# Mutating a nanobody against a viral glycosyltransferase

The target is a glycosyltransferase from a viral metagenome.

Target sequence: MNITIGIMSHEPGELLERCLKSLIDIDAGVPYELKLQLTPGTNPENWNRLFAKCNGDLVCMLEDDTAALRPMWLKSLVDTMLRFPDCGLVMPVETKDGIRPDPGFVPWLNKTSQVIQTFGFCNLIRKGIDLKADENLTYFVDIDLAYQIQQANWKCYCNGHVQMLHGATQGRLSNASDIIEKQREDREYLAKKWSLQDAQA

Starting nanobody, numbered sequentially along the chain: EVQLVESGGGLVQAGGSLRLFCAASGFTVSSYAMAWLRQAPGKRREWVALILRSGITFYADSVKDRFTISRDNAKNTVSLQMNSLKPEDTAIYFCARGDKGGGSLWGQGTQVTVSS

Backbone model:
Amino acid sequence: MNITIGIMSHEPGELLERCLKSLIDIDAGVPYELKLQLTPGTNPENWNRLFAKCNGDLVCMLEDDTAALRPMWLKSLVDTMLRFPDCGLVMPVETKDGIRPDPGFVPWLNKTSQVIQTFGFCNLIRKGIDLKADENLTYFVDIDLAYQIQQANWKCYCNGHVQMLHGATQGRLSNASDIIEKQREDREYLAKKWSLQDAQA
Amino acid sequence: EVQLVESGGGLVQAGGSLRLFCAASGFTVSSYAMAWLRQAPGKRREWVALILRSGITFYADSVKDRFTISRDNAKNTVSLQMNSLKPEDTAIYFCARGDKGGGSLWGQGTQVTVSS
């Protein structure tokens, strides 16, 4: 079984260097091919280009602000794929400081659970699933992909035994009105696409 | 003023070699990840080579074993040695400084044309 790690980055930078160094320094536990998508472009465009050039049977899609923390992290995710034959995607839990899991992942800690929505910072995906990031979206691409996986009769899992560093040391929050408006537009678009109207109730 | 200026492009026959240079001013190249990207006519910009602050290098599959990125800290330059050039390598080549919280920086590019 061949495995690819794919990393997408809008621009080469300090976070990409942290990501790449973590992969060099920390044993993933399985051999893998490494692919980079470093060109300017929108998130879904870069996701699609990266996914297309990943040759593994399993593809670990990483955002450049993610970093490995412990040996055997990828082997553990791969073992989830093997243990659950219906698993199309598995993600770890996120930590922002490398020590404590993010509060939003507390329900998933120290167990493997089926999930309906995913977070896109680190996703191990079966390559054979016919996935295409929706280029009409700026935000919530990860949620859209999770629904595509489930529409194709696969399930998404969280492996709460694996933690990955995610995010900058300083926040990149923006309160610009055009960002808020685009997030609202994309949420409405996604709700219509997947018939999520009771989630907006 | 912070700048990147690429040079060394030109016309070369297939199988030939060129060396591109990226001169940096206003910052120290060893303090940043530095990259070469290229854009062929009618195609999207693609990355070619990356050198980390540590000196570790990465290459796109299409250029691996033919291109070498290197850094000269004394001259504050980054270079790209391009060997065994193919017509598919025809592009505008850009030097880029990696982001450190203030955004990345790009040069204007230098044209490389590989004739068959």

All structures and binding outcomes here come from computer predictions, not measurements.

## 1. What do A33L and S54A do together?

The pair is predicted to strengthen binding greatly, and becomes the best design so far. In CDR1, alanine 33 only grazes the target's E17, whereas the longer leucine packs against it. CDR2 position 54 stays at the fringe of E17 either way. The nanobody also gains packing from L50 to target L38 and from F58 to target I24, while losing a backbone hydrogen bond to target P12. Leucine filling a gap is a plausible explanation, though neither mutation is tested alone.

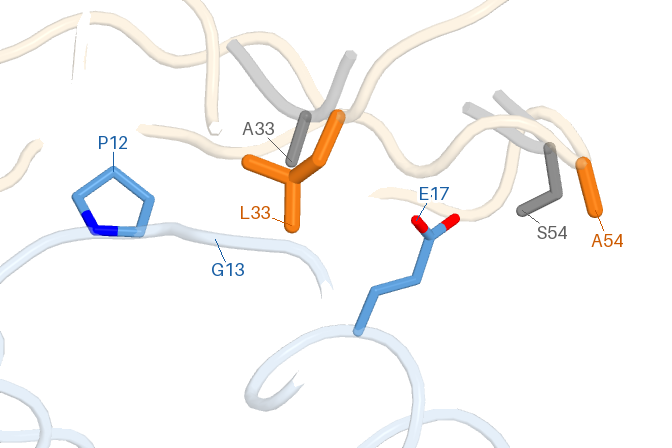
A33L and S54A near target P12, G13 and E17, with old side chains gray, new ones orange and target residues blue. Each close-up shows one of several predicted models, with close polar atoms joined by dashes; the text counts only contacts that most of the models share.

## 2. How does the nanobody take V29S with F58D?

This variant is a far poorer predicted binder and is dropped. No reliable pose emerges. V29 in CDR1 had no stable contact, but F58 in CDR2 lay against the target's L20, I24 and L34. Putting a charged aspartate on that greasy patch is the likelier problem.

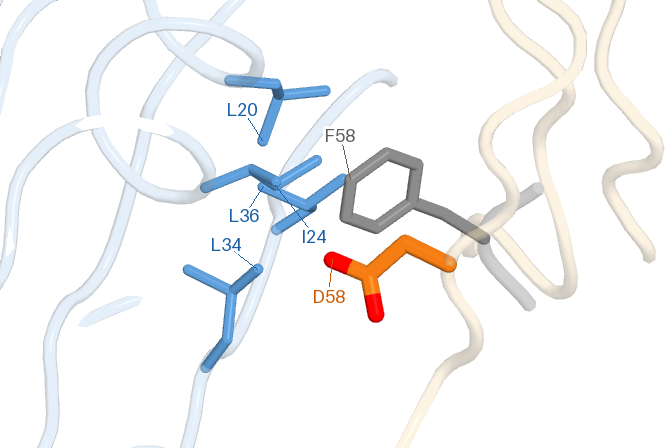
F58D beside target L20, I24, L34 and L36.

## 3. Does R53K make a difference?

Predicted binding is essentially unchanged, so arginine stays for now. In CDR2, R53 forms salt bridges with the target's E14 and E17. Lysine keeps the first, along with packing and a backbone hydrogen bond to E17, suggesting that the second bridge is dispensable.

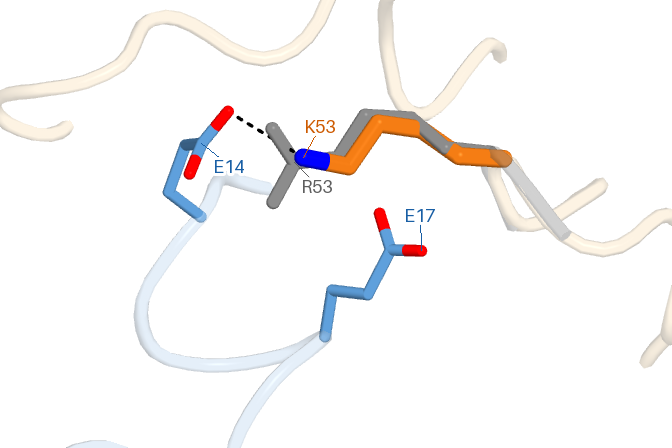
R53K with target E14 and E17.

## 4. What about R53I with G98Y?

The variant comes out far behind in the prediction and is set aside. Isoleucine still packs on the target's E17 but loses both salt bridges. In CDR3, tyrosine presses against target P12, which glycine only brushed, and the nanobody's S104 loses its backbone hydrogen bond to target E11. The missing charge, the added bulk or both could be responsible.

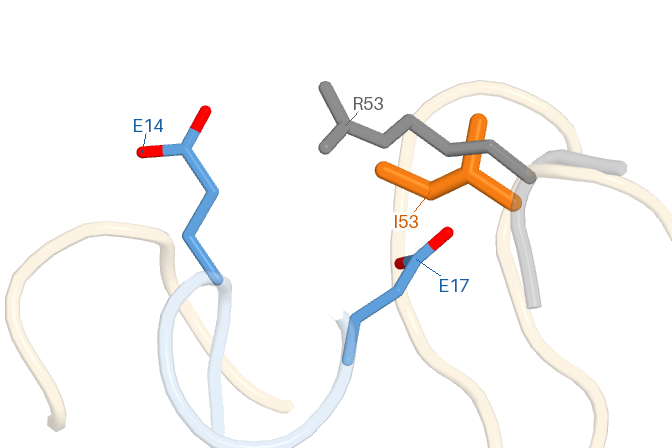
R53I with target E14 and E17.

## 5. What happens when R53K is paired with I56R?

This combination is predicted to improve binding, and both mutations carry forward. K53 again bridges to the target's E14, while CDR2's R56 packs on target I24 as isoleucine did. The nanobody's A35 and R45 gain packing on target P12 and P40, respectively. Since R53K alone was neutral, I56R probably makes the difference, although its own contacts do not show why.

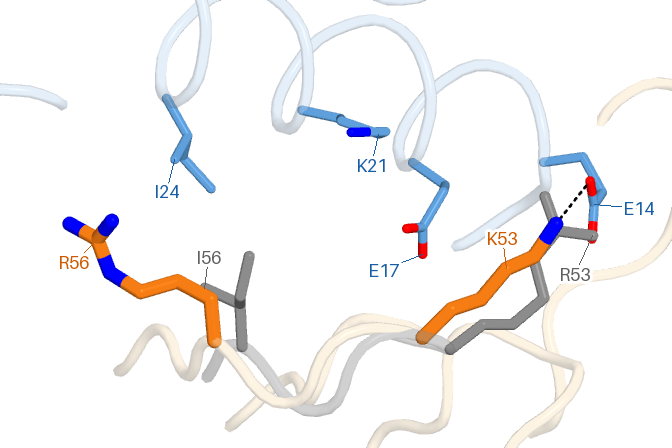
R53K and I56R with target E14, E17, K21 and I24.

## 6. Where do R56L and G98T lead?

They are predicted to weaken binding sharply, leaving the best design so far in place. The model finds no convincing pose. R56 had rested on the target's I24, which leucine should also suit chemically. G98 sat just off target P12, G13 and E14, where a branched threonine may not fit. Both variants that enlarge G98 fare badly, but each includes another mutation.

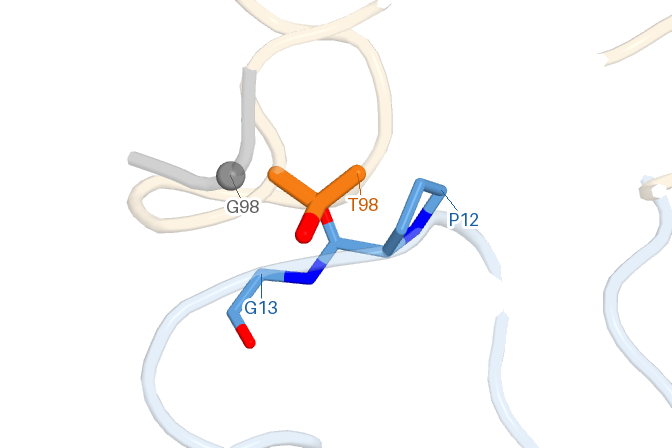
G98T near target P12 and G13, with the variant laid onto the earlier design's pose.

## 7. What does F58H change?

Histidine makes a much poorer predicted binder, so phenylalanine stays. The new ring still meets the target's L20 and reaches L36, but gives up I24 and L34. This single mutation suggests that a ring is not enough: the patch seems to prefer the larger, nonpolar face of phenylalanine.

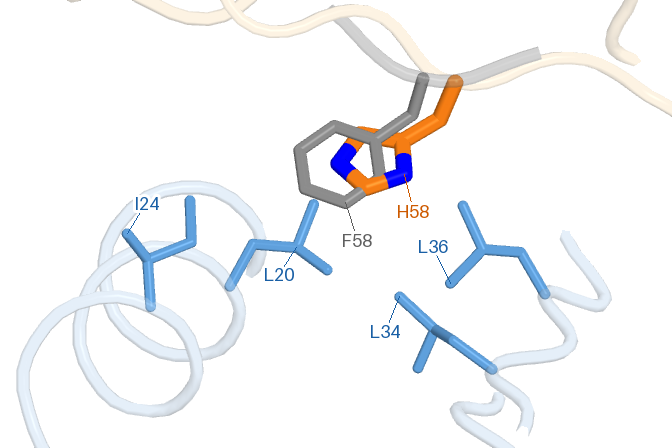
F58H among target L20, I24, L34 and L36.

## 8. What is the effect of G102R?

It comes out ahead in the prediction and joins the best design so far. This CDR3 glycine only skimmed the target's E11 and G13. Arginine packs against target L15, D64 and D65 and forms salt bridges with both aspartates. Next door, the nanobody's G101 gains backbone-to-backbone hydrogen bonds with target E14 and L15. A long, positive side chain appears to reach an unused acidic patch and help seat the loop.

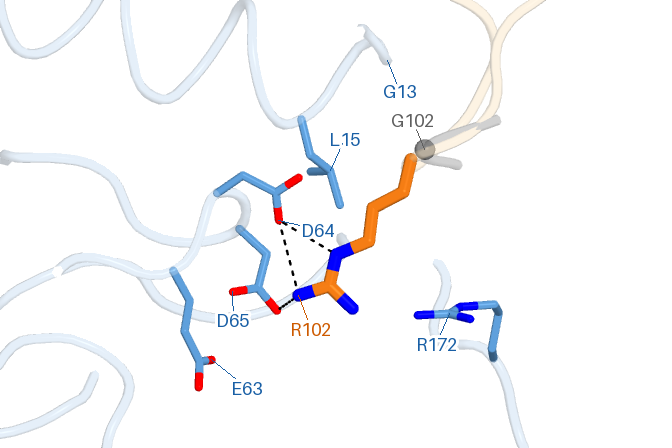
G102R with target G13, L15, E63, D64 and D65.

## 9. How do D99W and S104Y fare?

These CDR3 mutations are predicted to impair binding severely, and neither is kept. W99 preserves the backbone hydrogen bond to the target's E14. Y104 still packs on target P12 but loses both hydrogen bonds that serine made with E11. The nanobody's L33 and A35 also lose P12, and R45 loses target P40. Two large rings may be pushing the surfaces apart.

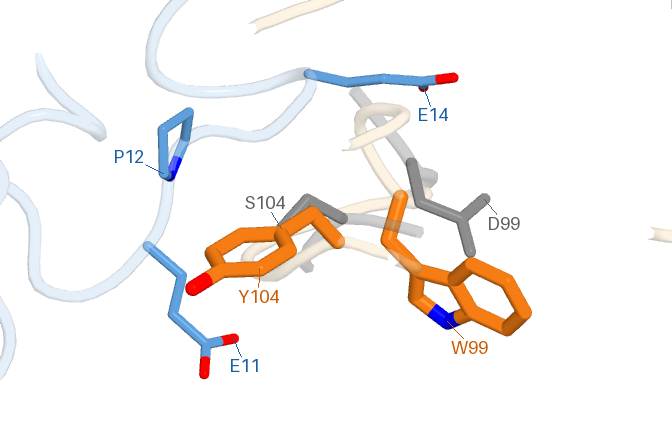
D99W and S104Y near target E11, P12 and E14.

## 10. What follows from L52Y?

Predicted binding weakens drastically, so leucine is retained. In CDR2, L52 packs against E17 and L20 on a target helix, whereas the tyrosine variant has no dependable pose. The longer side chain, with its polar hydroxyl, may fit poorly against that helix.

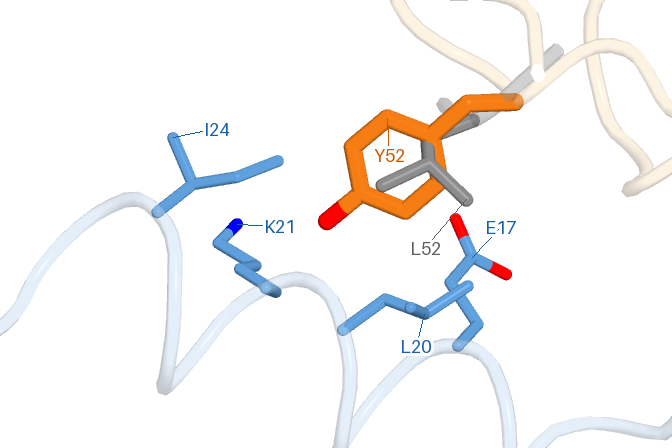
L52Y beside target E17, L20, K21 and I24.

## 11. What comes of L50K with G101S?

The pair falls far behind in the prediction and is discarded. With no trustworthy pose, only the old contacts offer clues. CDR2's L50 packed on the target's L38, an awkward neighbor for a lysine charge. G101 bonded to the backbone of target E14 and L15, an approach that even a small side chain might obstruct.

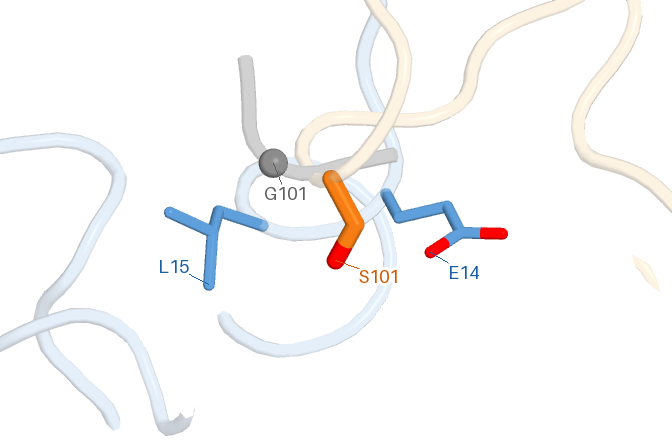
G101S near target E14 and L15, with the variant laid onto the earlier design's pose.

## 12. How does CDR3 respond to G103P?

The result is a far poorer predicted binder, and glycine remains. G103 lightly touched the target from E11 to E14, while proline grazes only E11. The nanobody's G101 loses both backbone hydrogen bonds, and R102 stops packing on target D64. New contacts elsewhere, including a salt bridge from K53 to target E14, do not compensate. Proline's rigid backbone probably bends the loop away from its neighbors' preferred positions.

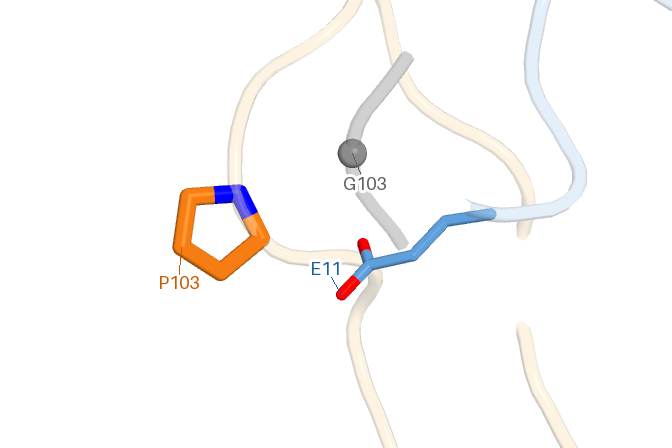
G103P near target E11, with the old binder laid onto the new pose.

## 13. What do F58L and G101L bring?

Together they are predicted to weaken binding heavily, so neither carries forward. The pose becomes uncertain. Leucine is nonpolar but may cover the target's L20, I24 and L34 less fully than F58 did. At 101, it adds bulk where the backbone met target E14 and L15. Either change could account for the loss.

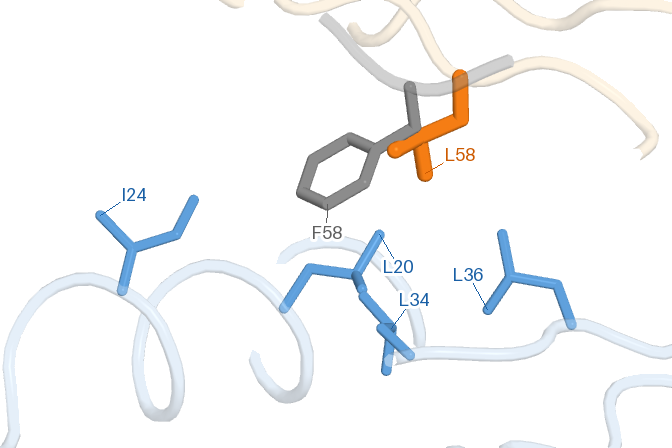
F58L among target L20, I24, L34 and L36.

## 14. How does L52F with R102D compare?

It trails the best design so far by a wide margin in the prediction and is not adopted. F52 keeps leucine's contacts with the target's E17 and L20. D102, however, makes no lasting contact, forfeiting the salt bridges to target D64 and D65, and G101's backbone bonds vanish too. Charge reversal beside two aspartates looks like the main cause, though F52 is not tested separately.

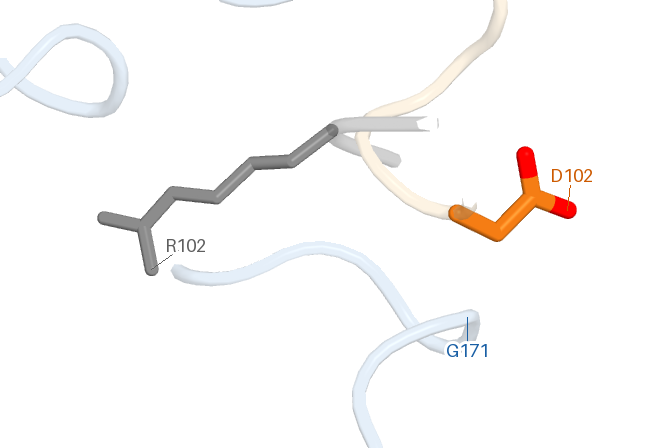
R102D and target G171, with the old binder laid onto the new pose.

## 15. What happens with L50Y and R102K?

They are predicted to impair binding greatly, and both are left out. No credible pose is found. Tyrosine may be too large where L50 met the target's L38. Lysine keeps the positive charge but lacks arginine's broad tip, which may help span target D64 and D65. Their separate effects remain unknown.

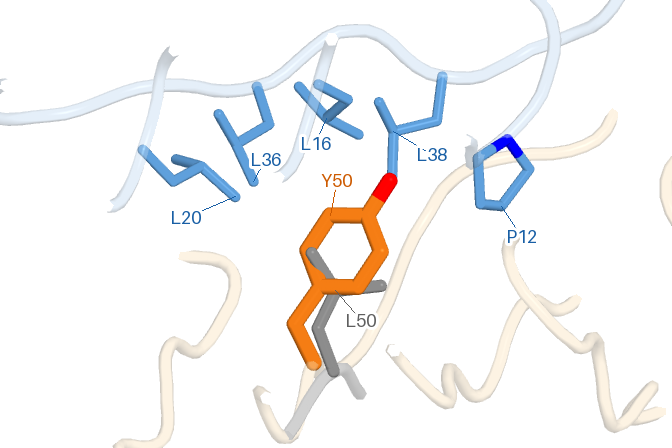
L50Y near target P12, L16, L20, L36 and L38.

## What does this target want from a binder?

The best design overall carries A33L, R53K, S54A, I56R and G102R. It is a far better predicted binder than the starting nanobody, with a confidently modelled interface.

Final sequence: EVQLVESGGGLVQAGGSLRLFCAASGFTVSSYLMAWLRQAPGKRREWVALILKAGRTFYADSVKDRFTISRDNAKNTVSLQMNSLKPEDTAIYFCARGDKGRGSLWGQGTQVTVSS

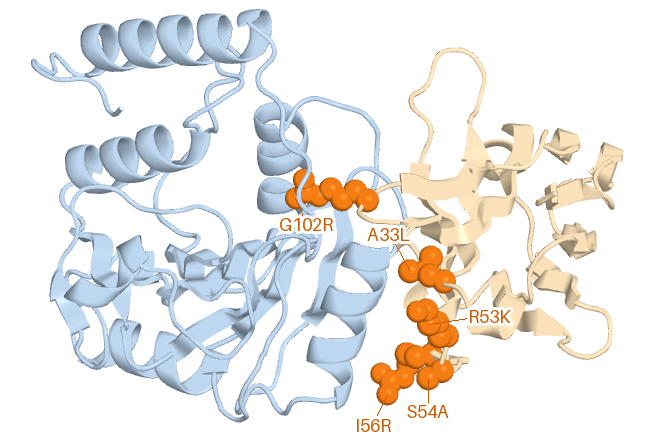
The final complex, with the target pale blue, the nanobody pale orange and side chains that differ from the start as orange spheres.

The predictions favor nonpolar side chains over the target's hydrophobic helix and strand. The nanobody's F58 covers L20, I24 and L34, its L52 meets E17 and L20, and its L50 and framework W47 share L38. Nearby, the nanobody's L33 packs on target P12 and E17.

Around the acidic residues, they favor positive charge: arginine at nanobody position 102 for target D64 and D65, and lysine or arginine at 53 beside target E14 and E17. Arginine also appears to suit position 56, against target I24.

In CDR3, they favor keeping G98, G101, G103 and S104 small, so the loop can hydrogen-bond along target residues E11 to L15. The clearest things to avoid are histidine at 58, tyrosine at 52 and proline at 103, each costly on its own. Negative charge at 58 or 102, replacing L50 and adding bulk at 98, 99, 101 or 104 also look unfavorable, though that evidence comes only from paired mutations.